# Side-chain replacements in an antibody Fv against the valyl-tRNA synthetase modifier

Target, the valyl-tRNA synthetase modifier: MKVVLAAVLLSVAGLAHADLDSDSRLNELCNNKDIKNVLVCKQVIAEQLDAAYMWGEENAHLVKKQKVAKLKQFEDSEPMMNLCTQAPNKDRCEKLRGYLIEEYKAGIGL

Starting Fv, numbered sequentially along each chain: VH: QITLKESGPTLVKPTQTLTLTCTVSGFPLFLFGVHWIRQPPGKALEWLGVIYARGTQLYNAAFMSRLTITKDNSKNQVVLTMNNMDPVDTATYYCARMQFFFVAKPYWGQGTLVTVSS VL: DIQMTQSPSSLSASVGDRVTITCKASQDISLNLAWYQQKPGKAPKLLIYDASNRLTGVPDRFSGSGYGTDFTFTISSLQPEDIATYFCQQDLGTHITFGQGTKLEIK

A model of the two together, with the target as the first chain:
């Protein structure tokens, strides 16, 4: 009955349309002919980037040597290495994978 | 290889609480939403809800009063809890990762039968 | 809450026939419509996403069209292995609603 309220909350809790349009990474990934719902693409990708940052933050308390090890573990994990192997658009997926790694690195504090 | 697998099969008595665990492999759970869908015998698919990448949930209004979805990213597990089960809740329950633009194609678990009877 | 209504609920056709199934959304969903095939005892298989995009590996005889509220799924030349129930699904990226299904049988 109230599924629509959660979708509205995502819209309200997220970035304004102008803020999403100012992120060059979201424009690169989502402003493409094959993506019909550009706004939803940007909202969802922004959520993934935020999730990667938050995941990195889980380890922000570690000393630098341990942070470097965690970053390498993240980059080299089978799920991350294989993120894009069956992606509908491999090249664009690999760009996203790079941005996710950058966000994790920022979150962990490197 | 990407997999999702539901725990079970499960027999539950009326009024009891159902707990199903979806174990995922081959993709980073913290980056993707995982959905629960059920299908009563001979009937249409019913979407139950989703837990998103960052841990927020969205539920079908028809079930939200008795439904909880949680996850543990480090264990690669998504858990469905559904209170006050009734025989009409007998169904095959699926966990699924849905289509995600240029990144991911959909993957469904094999499904698990939940039977609610005395 | 977005309701998805399919027509017909069942149909019979001969091998080689063109089969058309329609799906109507209770509100504008733009192109956010998917078509699934489900055989008994199996999980649904995605065939078409974003109204008209065929998933890799899906045969060319399957197609979809539509925008807004009215969507059409077509099998251009029915094959014996196409016996299944077909569902539409709206997918706005947040919540999901399924159509009630169309059971397709061979005469």
């Amino acid at each position: 009955m109230k599924v629509v309220l959660a979708a509205v909350l995502l819209s309200v809790a997220g970035l304004a349309h102008a803020d999403l349009d100012s992120d060059s990474r979201l424009n690169e990934l989502c402003n493409n002919k094959d993506i019909k719902n550009v706004l939803v693409c940007k909202q969802v990708i922004a959520e993934q980037l935020d999730a990667a940052y938050m995941w990195g933050e889980e380890n922000a308390h570690l000393v630098k040597k341990q942070k470097v090890a965690k970053l390498k573990q993240f980059e080299d994990s089978e799920p991350m290495m294989n993120l894009c192997t069956q992606a509908p658009n491999k090249d664009r997926c690999e760009k996203l994978r790079g941005y996710l790694i950058e966000e994790y690195k920022a979150g962990i504090g490197l | 290889q990407i997999t999702l697998k539901e725990s079970g099969p499960t027999l539950v008595k009326p009024t009891q609480t159902l707990t199903l665990t979806c174990t995922v492999s081959g993709f980073p759970l913290f980056l993707f939403g995982v959905h629960w869908i059920r299908q009563p015998p001979g009937k249409a698919l019913e979407w139950l809800g989703v837990i998103y990448a960052r841990g927020t949930q969205l539920y079908n209004a028809a079930f939200m009063s008795r439904l909880t979805i949680t996850k543990d990213n480090s264990k690669n597990q998504v858990v469905l809890t559904m209170n006050n089960m009734d025989p009409v809740d007998t169904a095959t329950y699926y966990c699924a990762r849905m289509q995600f633009f240029f990144v991911a194609k959909p993957y469904w678990g094999q499904g698990t039968l939940v039977t609610v009877s005395s | 809450d977005i309701q998805m209504t399919q027509s017909p609920s069942s149909l019979s056709a001969s091998v080689g026939d063109r089969v058309t199934i329609t799906c109507k959304a209770s509100q504008d969903i733009s192109l956010n419509l998917a078509w699934y095939q489900q055989k008994p005892g199996k999980a649904p298989k995605l065939l078409i996403y974003d109204a008209s995009n065929r998933l890799t590996g899906v045969p060319d005889r399957f197609s979809g069209s539509g925008y807004g509220t009215d969507f059409t799924f077509t099998i251009s030349s029915l094959q014996p292995e196409d016996i299944a129930t077909y569902f539409c699904q709206q997918d706005l990226g947040t919540h999901i609603t399924f159509g009630q299904g169309t059971k397709l049988e061979i005469k």

All structures and binding effects were computed rather than measured.

## Design 1

Heavy-chain Phe27 was changed to Tyr, Leu31 to Arg and Leu58 to Ile. In CDR-H1, Phe27 had grazed target Pro79, while Leu31 had contacted target Leu100 and formed a backbone hydrogen bond to Gln48. Leu58 (CDR-H2) had no steady partner. These replacements lowered predicted affinity relative to the start. No reliable pose emerged; a charge may have suited Leu31's nonpolar contact poorly.

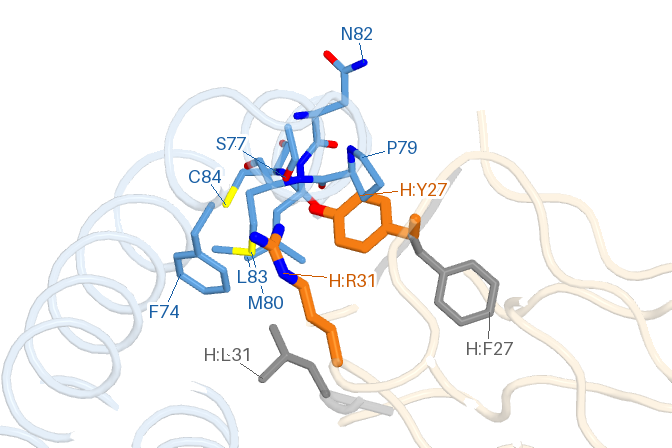
Heavy-chain Leu31 to Arg and Phe27 to Tyr, overlaid on the earlier pose (old side chains gray, new orange), with target Phe74, Pro79 and Leu83 (blue). Each close-up shows one of several predicted models, with close polar atoms joined by dashes; the text goes by what most predictions agree on, which may be fewer bonds.

## Design 2

Heavy-chain Phe100 was changed to Thr and Phe102 to Ala, and the noncontacting light-chain His95 (CDR-L3) to Pro. In CDR-H3, Phe100 had covered target Val44, Ile45 and Gln48, while Phe102 had nestled among target Leu29, Ile45, Arg92, Cys93 and Leu96. In this variant, binding was predicted to be disfavoured. The Fv could not be placed confidently, perhaps reflecting lost hydrophobic bulk.

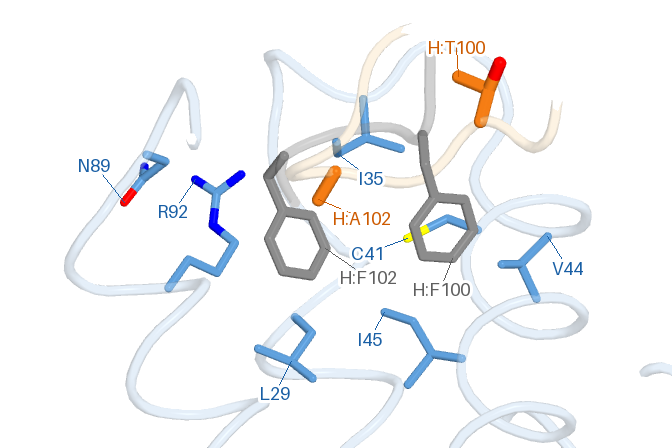
Heavy-chain Phe102 to Ala and Phe100 to Thr, with target Leu29, Val44, Ile45 and Arg92.

## Design 3

Heavy-chain Tyr52 (CDR-H2) was changed to Arg, and light-chain Asn32 (CDR-L1) to Asp and Leu55 (CDR-L2) to Tyr. Tyr52 and Asn32 had brushed target Glu47 and Asn37, respectively; Leu55 had no steady partner. The modelled interface was plausibly far more stable, making this the best design so far.

In a shifted pose, heavy-chain Arg52 met target Val44 and formed a salt bridge with Glu47, while light-chain Asp28 paired with target Lys36. The new light-chain residues made only faint contacts. Charge pairing probably helped, although no replacement was tested alone.

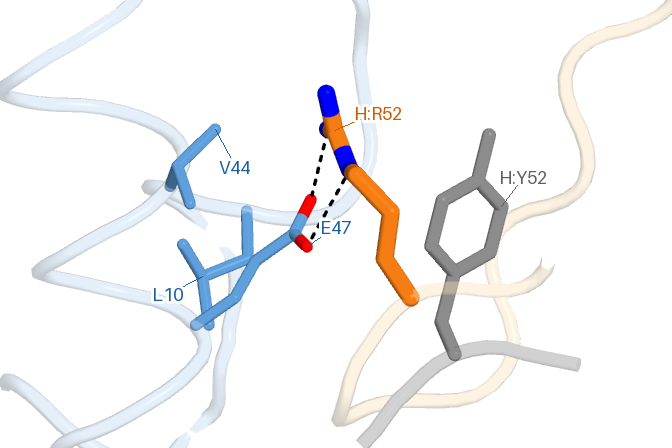
Heavy-chain Tyr52 to Arg, with target Val44 and Glu47.

## Design 4

Heavy-chain Gly26 was changed to Lys, Gln99 to Val and the pocket-filling Phe102 to Val. Gly26 and Gln99 had skimmed target Pro79 and Pro88, respectively. The prediction classed this mutant as affinity-reducing. Heavy-chain Lys26 gained a salt bridge to target Glu78, but the pose shifted and Val102 retained only target Cys93, suggesting an underfilled pocket.

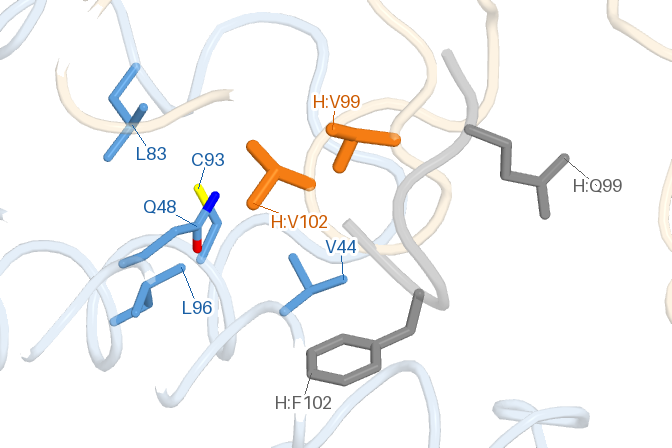
Heavy-chain Phe102 to Val and Gln99 to Val, overlaid on the new pose, with target Val44, Cys93 and Leu96.

## Design 5

Heavy-chain Gly33 was changed to Leu, Phe100 to Val and Phe102 to Leu. Gly33 (CDR-H1) had lacked steady contacts, whereas both phenylalanines had adjoined target Ile45. Through these replacements, predicted affinity fell sharply. The pose shifted: heavy-chain Leu33 grazed target Glu47, Val100 disengaged, and Leu102 lost target Cys93, Leu96 and the backbone hydrogen bond to Asn89. Poorer pocket filling or added bulk at position 33 could have been responsible.

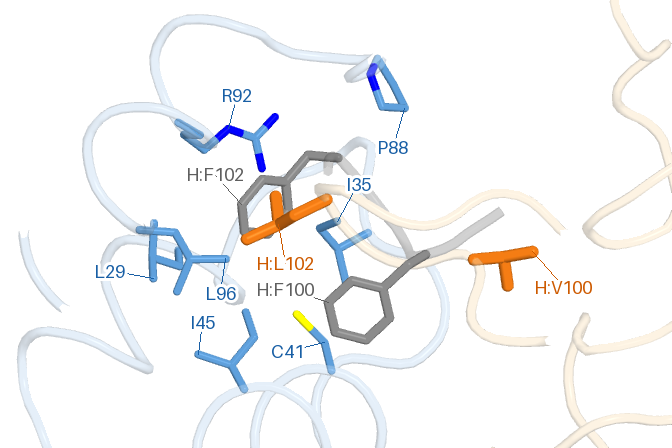
Heavy-chain Phe102 to Leu and Phe100 to Val, with target Leu29, Ile45 and Arg92.

## Design 6

Heavy-chain Arg54 (CDR-H2) was changed to Tyr. It had lain against target Glu47, Asp50 and Ala51, forming a salt bridge with Asp50. With tyrosine, the computed interaction was disfavoured. The ring contacted target Glu47, Asp50 and Met54, but packing apparently could not replace a positive charge on this acidic helix.

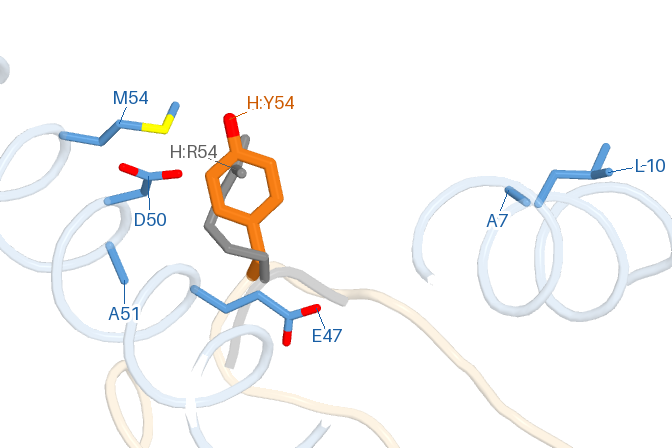
Heavy-chain Arg54 to Tyr, with target Glu47, Asp50 and Met54.

## Design 7

Heavy-chain Phe102 was changed to Ala and Lys105 to Leu. The former had filled its pocket, and the latter had rested on target Gln86 and Pro88. The predicted interface was plausibly less stable. In a different pose, Ala102 merely brushed target Val40 and Leu105 had no steady partner, consistent with the loss of a CDR-H3 anchor.

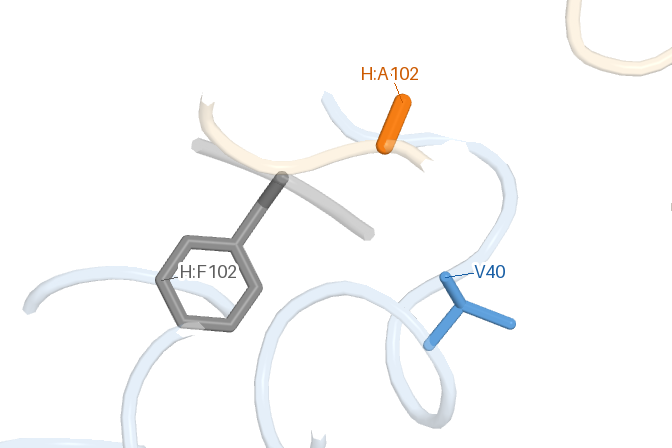
Heavy-chain Phe102 to Ala, overlaid on the new pose, with target Val40.

## Design 8

Heavy-chain Pro28 (CDR-H1), which had contacted target Pro79, was changed to Phe. Computationally classified as affinity-enhancing, this mutant became the best design so far. The ring kept that contact and reached target Phe74 and Met80, probably burying more of this hydrophobic patch.

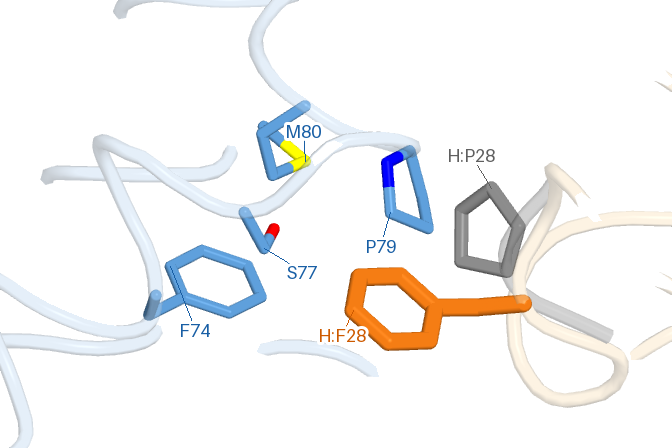
Heavy-chain Pro28 to Phe, with target Phe74, Pro79 and Met80.

## Design 9

Light-chain Tyr49, a framework residue resting on target Pro88, was changed to Phe. Predicted affinity held steady through this replacement, which was not retained. Phenylalanine made the same contact, suggesting that the hydroxyl was dispensable.

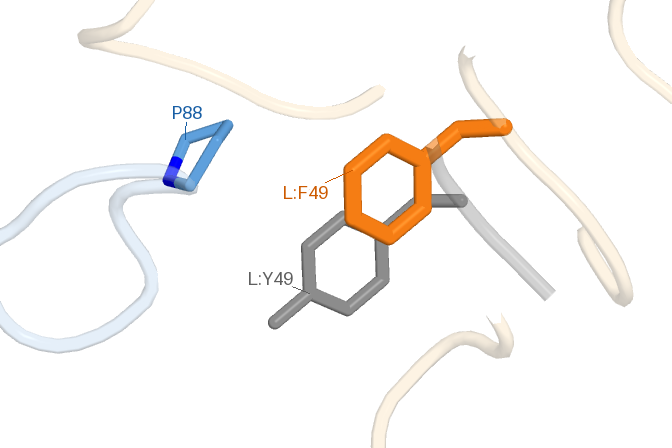
Light-chain Tyr49 to Phe, with target Pro88.

## Design 10

Heavy-chain Phe30 (CDR-H1) was changed to Tyr and Ala53 (CDR-H2) to Pro. Phe30 had touched target Ala51, Trp55 and Phe74; Ala53 had no steady partner. Binding was predicted to be favoured in this variant, which became the best design so far.

Tyr30 stayed against target Trp55 and hydrogen-bonded to Glu58, while Pro53 skimmed target Glu47 and Ala51. The polar contact, a stiffer loop or both may have helped.

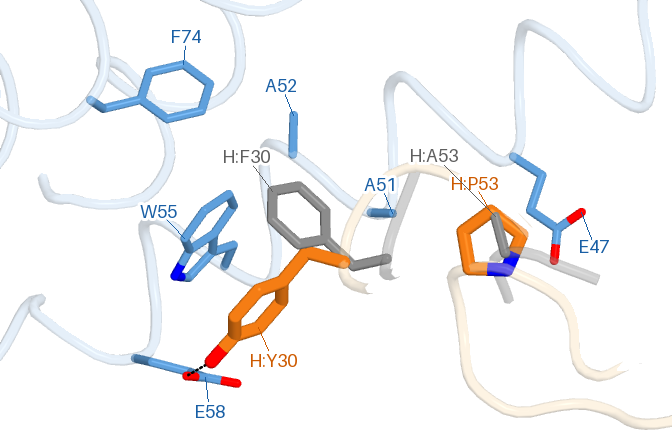
Heavy-chain Phe30 to Tyr and Ala53 to Pro, with target Glu47, Trp55 and Glu58.

## Design 11

Heavy-chain Tyr30 was returned to Phe, and light-chain Leu92 (CDR-L3) was changed to Tyr. Tyr30 had engaged target Trp55 and Glu58; Leu92 had grazed target Val40. The resulting interface was modelled as less stable. Tyr92 met target Asn37, and Phe30 regained nonpolar contacts but lost its hydrogen bond, a possible cause of the decline.

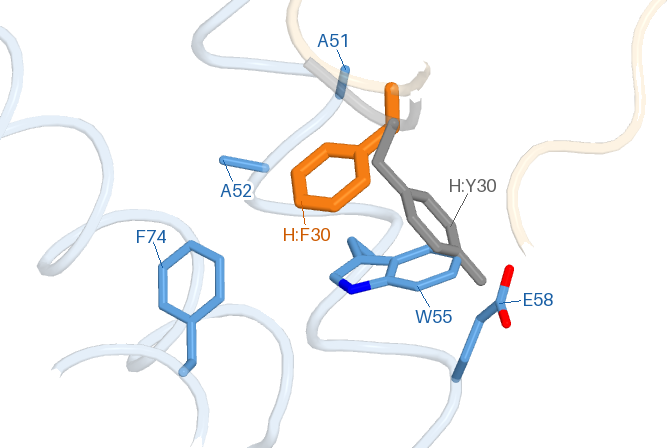
Heavy-chain Tyr30 to Phe, with target Trp55, Glu58 and Phe74.

## Design 12

Heavy-chain Val103 (CDR-H3), which had contacted target Leu83 and Cys93, was changed to Asn. The mutant was predicted to be affinity-neutral and was set aside. Asn103 hydrogen-bonded to target Gln48 and touched Cys93 and Leu96, while the pose shifted and heavy-chain Phe100 lost its packing. Gains and losses may have cancelled.

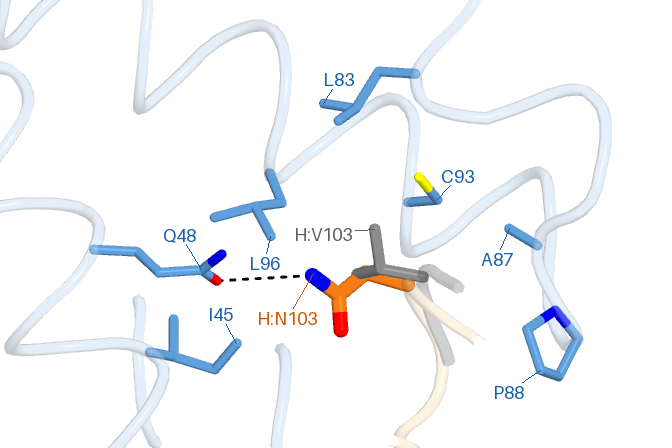
Heavy-chain Val103 to Asn, with target Gln48, Cys93 and Leu96.

## Design 13

Light-chain Leu92, in marginal contact with target Val40, was changed to Tyr alone. This replacement left predicted affinity about level and was not kept. Tyr92 contacted target Lys36 and Asn37, with a backbone hydrogen bond to the latter, to no evident benefit. This implicated heavy-chain Tyr30 to Phe in the decline of design 11.

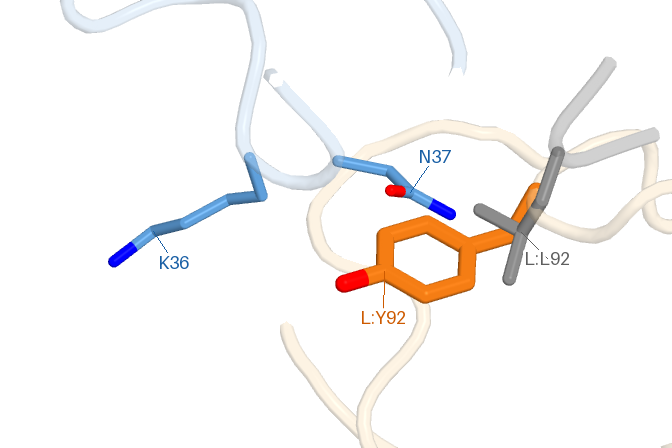
Light-chain Leu92 to Tyr, with target Lys36 and Asn37.

## Design 14

Heavy-chain Tyr30, the partner of target Trp55 and Glu58, was changed to His. With histidine, the computed interaction was essentially unaffected, and tyrosine stayed. His30 lost target Glu58 but packed against and hydrogen-bonded to Trp55, suggesting that a hydrogen-bonding ring mattered more than its particular partner.

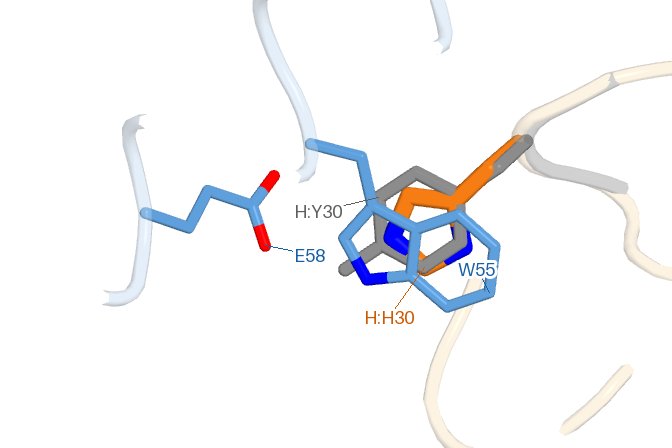
Heavy-chain Tyr30 to His, with target Trp55 and Glu58.

## Design 15

Heavy-chain Phe27 was changed to Tyr, Phe28 to Asn and Leu31 to Ser. Phe27 had brushed target Pro79, while Phe28 and Leu31 together had covered target Ala52, Trp55, Phe74, Ser77, Pro79 and Met80. The interface was predicted to be far less stable. No dependable pose was found; small polar side chains presumably matched this hydrophobic surface poorly.

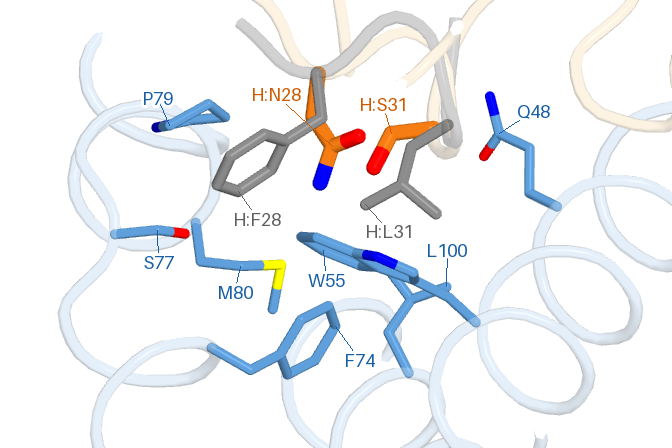
Heavy-chain Leu31 to Ser and Phe28 to Asn, with target Trp55, Phe74 and Met80.

## Design 16

Heavy-chain Phe100, which had lain on target Val44, Ile45 and Gln48, was changed to Val. The mutant's computed class was affinity-neutral, and it was not adopted. Valine only skimmed target Val44 and Ile45, so this ring appeared dispensable, pointing to the other replacements in design 5.

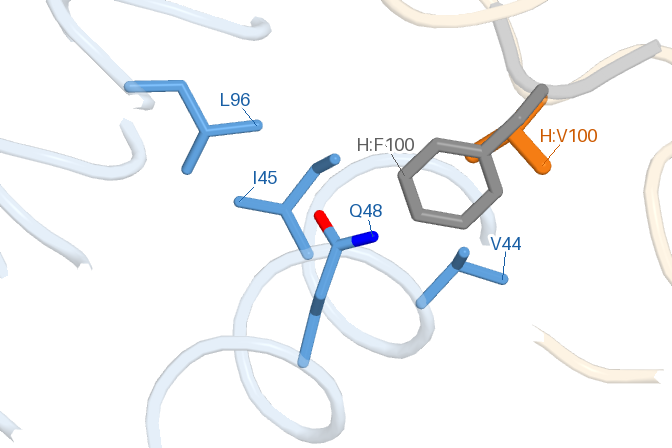
Heavy-chain Phe100 to Val, with target Val44, Ile45 and Gln48.

## Overall design and target preferences

Design 10 was the best overall, with a confidently modelled interface and far better predicted binding than the start. It carried heavy-chain Pro28 to Phe, Phe30 to Tyr, Tyr52 to Arg and Ala53 to Pro, with light-chain Asn32 to Asp and Leu55 to Tyr.

Final sequence: VH: QITLKESGPTLVKPTQTLTLTCTVSGFFLYLFGVHWIRQPPGKALEWLGVIRPRGTQLYNAAFMSRLTITKDNSKNQVVLTMNNMDPVDTATYYCARMQFFFVAKPYWGQGTLVTVSS VL: DIQMTQSPSSLSASVGDRVTITCKASQDISLDLAWYQQKPGKAPKLLIYDASNRYTGVPDRFSGSGYGTDFTFTISSLQPEDIATYFCQQDLGTHITFGQGTKLEIK

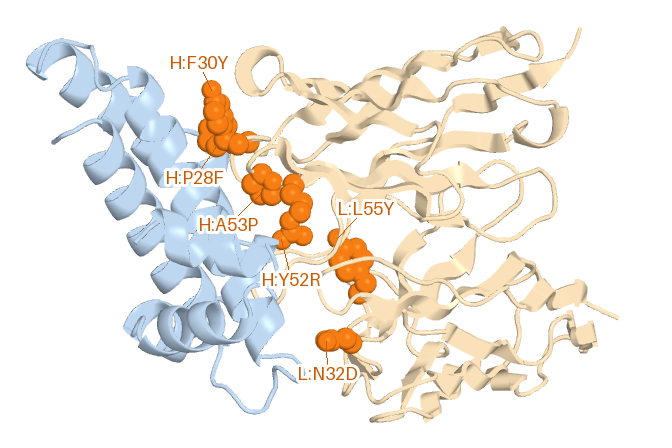
The final complex, with the target pale blue, the binder pale orange and side chains differing from the start as orange spheres.

The predictions favoured a heavy chain that covered two hydrophobic sites and met an acidic helix with positive charge. In CDR-H3, Phe102 filled the target pocket around Leu29, Ile45 and Leu96, beside heavy-chain Phe101, which was never varied. In CDR-H1, the target patch around Trp55 and Phe74 suited hydrophobic Phe28 and Leu31, plus a hydrogen-bonding ring, Tyr or His, at position 30. In CDR-H2, Arg52 and Arg54 complemented target Glu47 and Asp50.

Heavy-chain Val100 or Asn103 and light-chain Phe49 or Tyr92 were individually tolerated without predicted gain. The predictions argued against removing the charge of heavy-chain Arg54 and, though only from combined replacements, against shrinking heavy-chain Phe102 or making its positions 28 and 31 polar.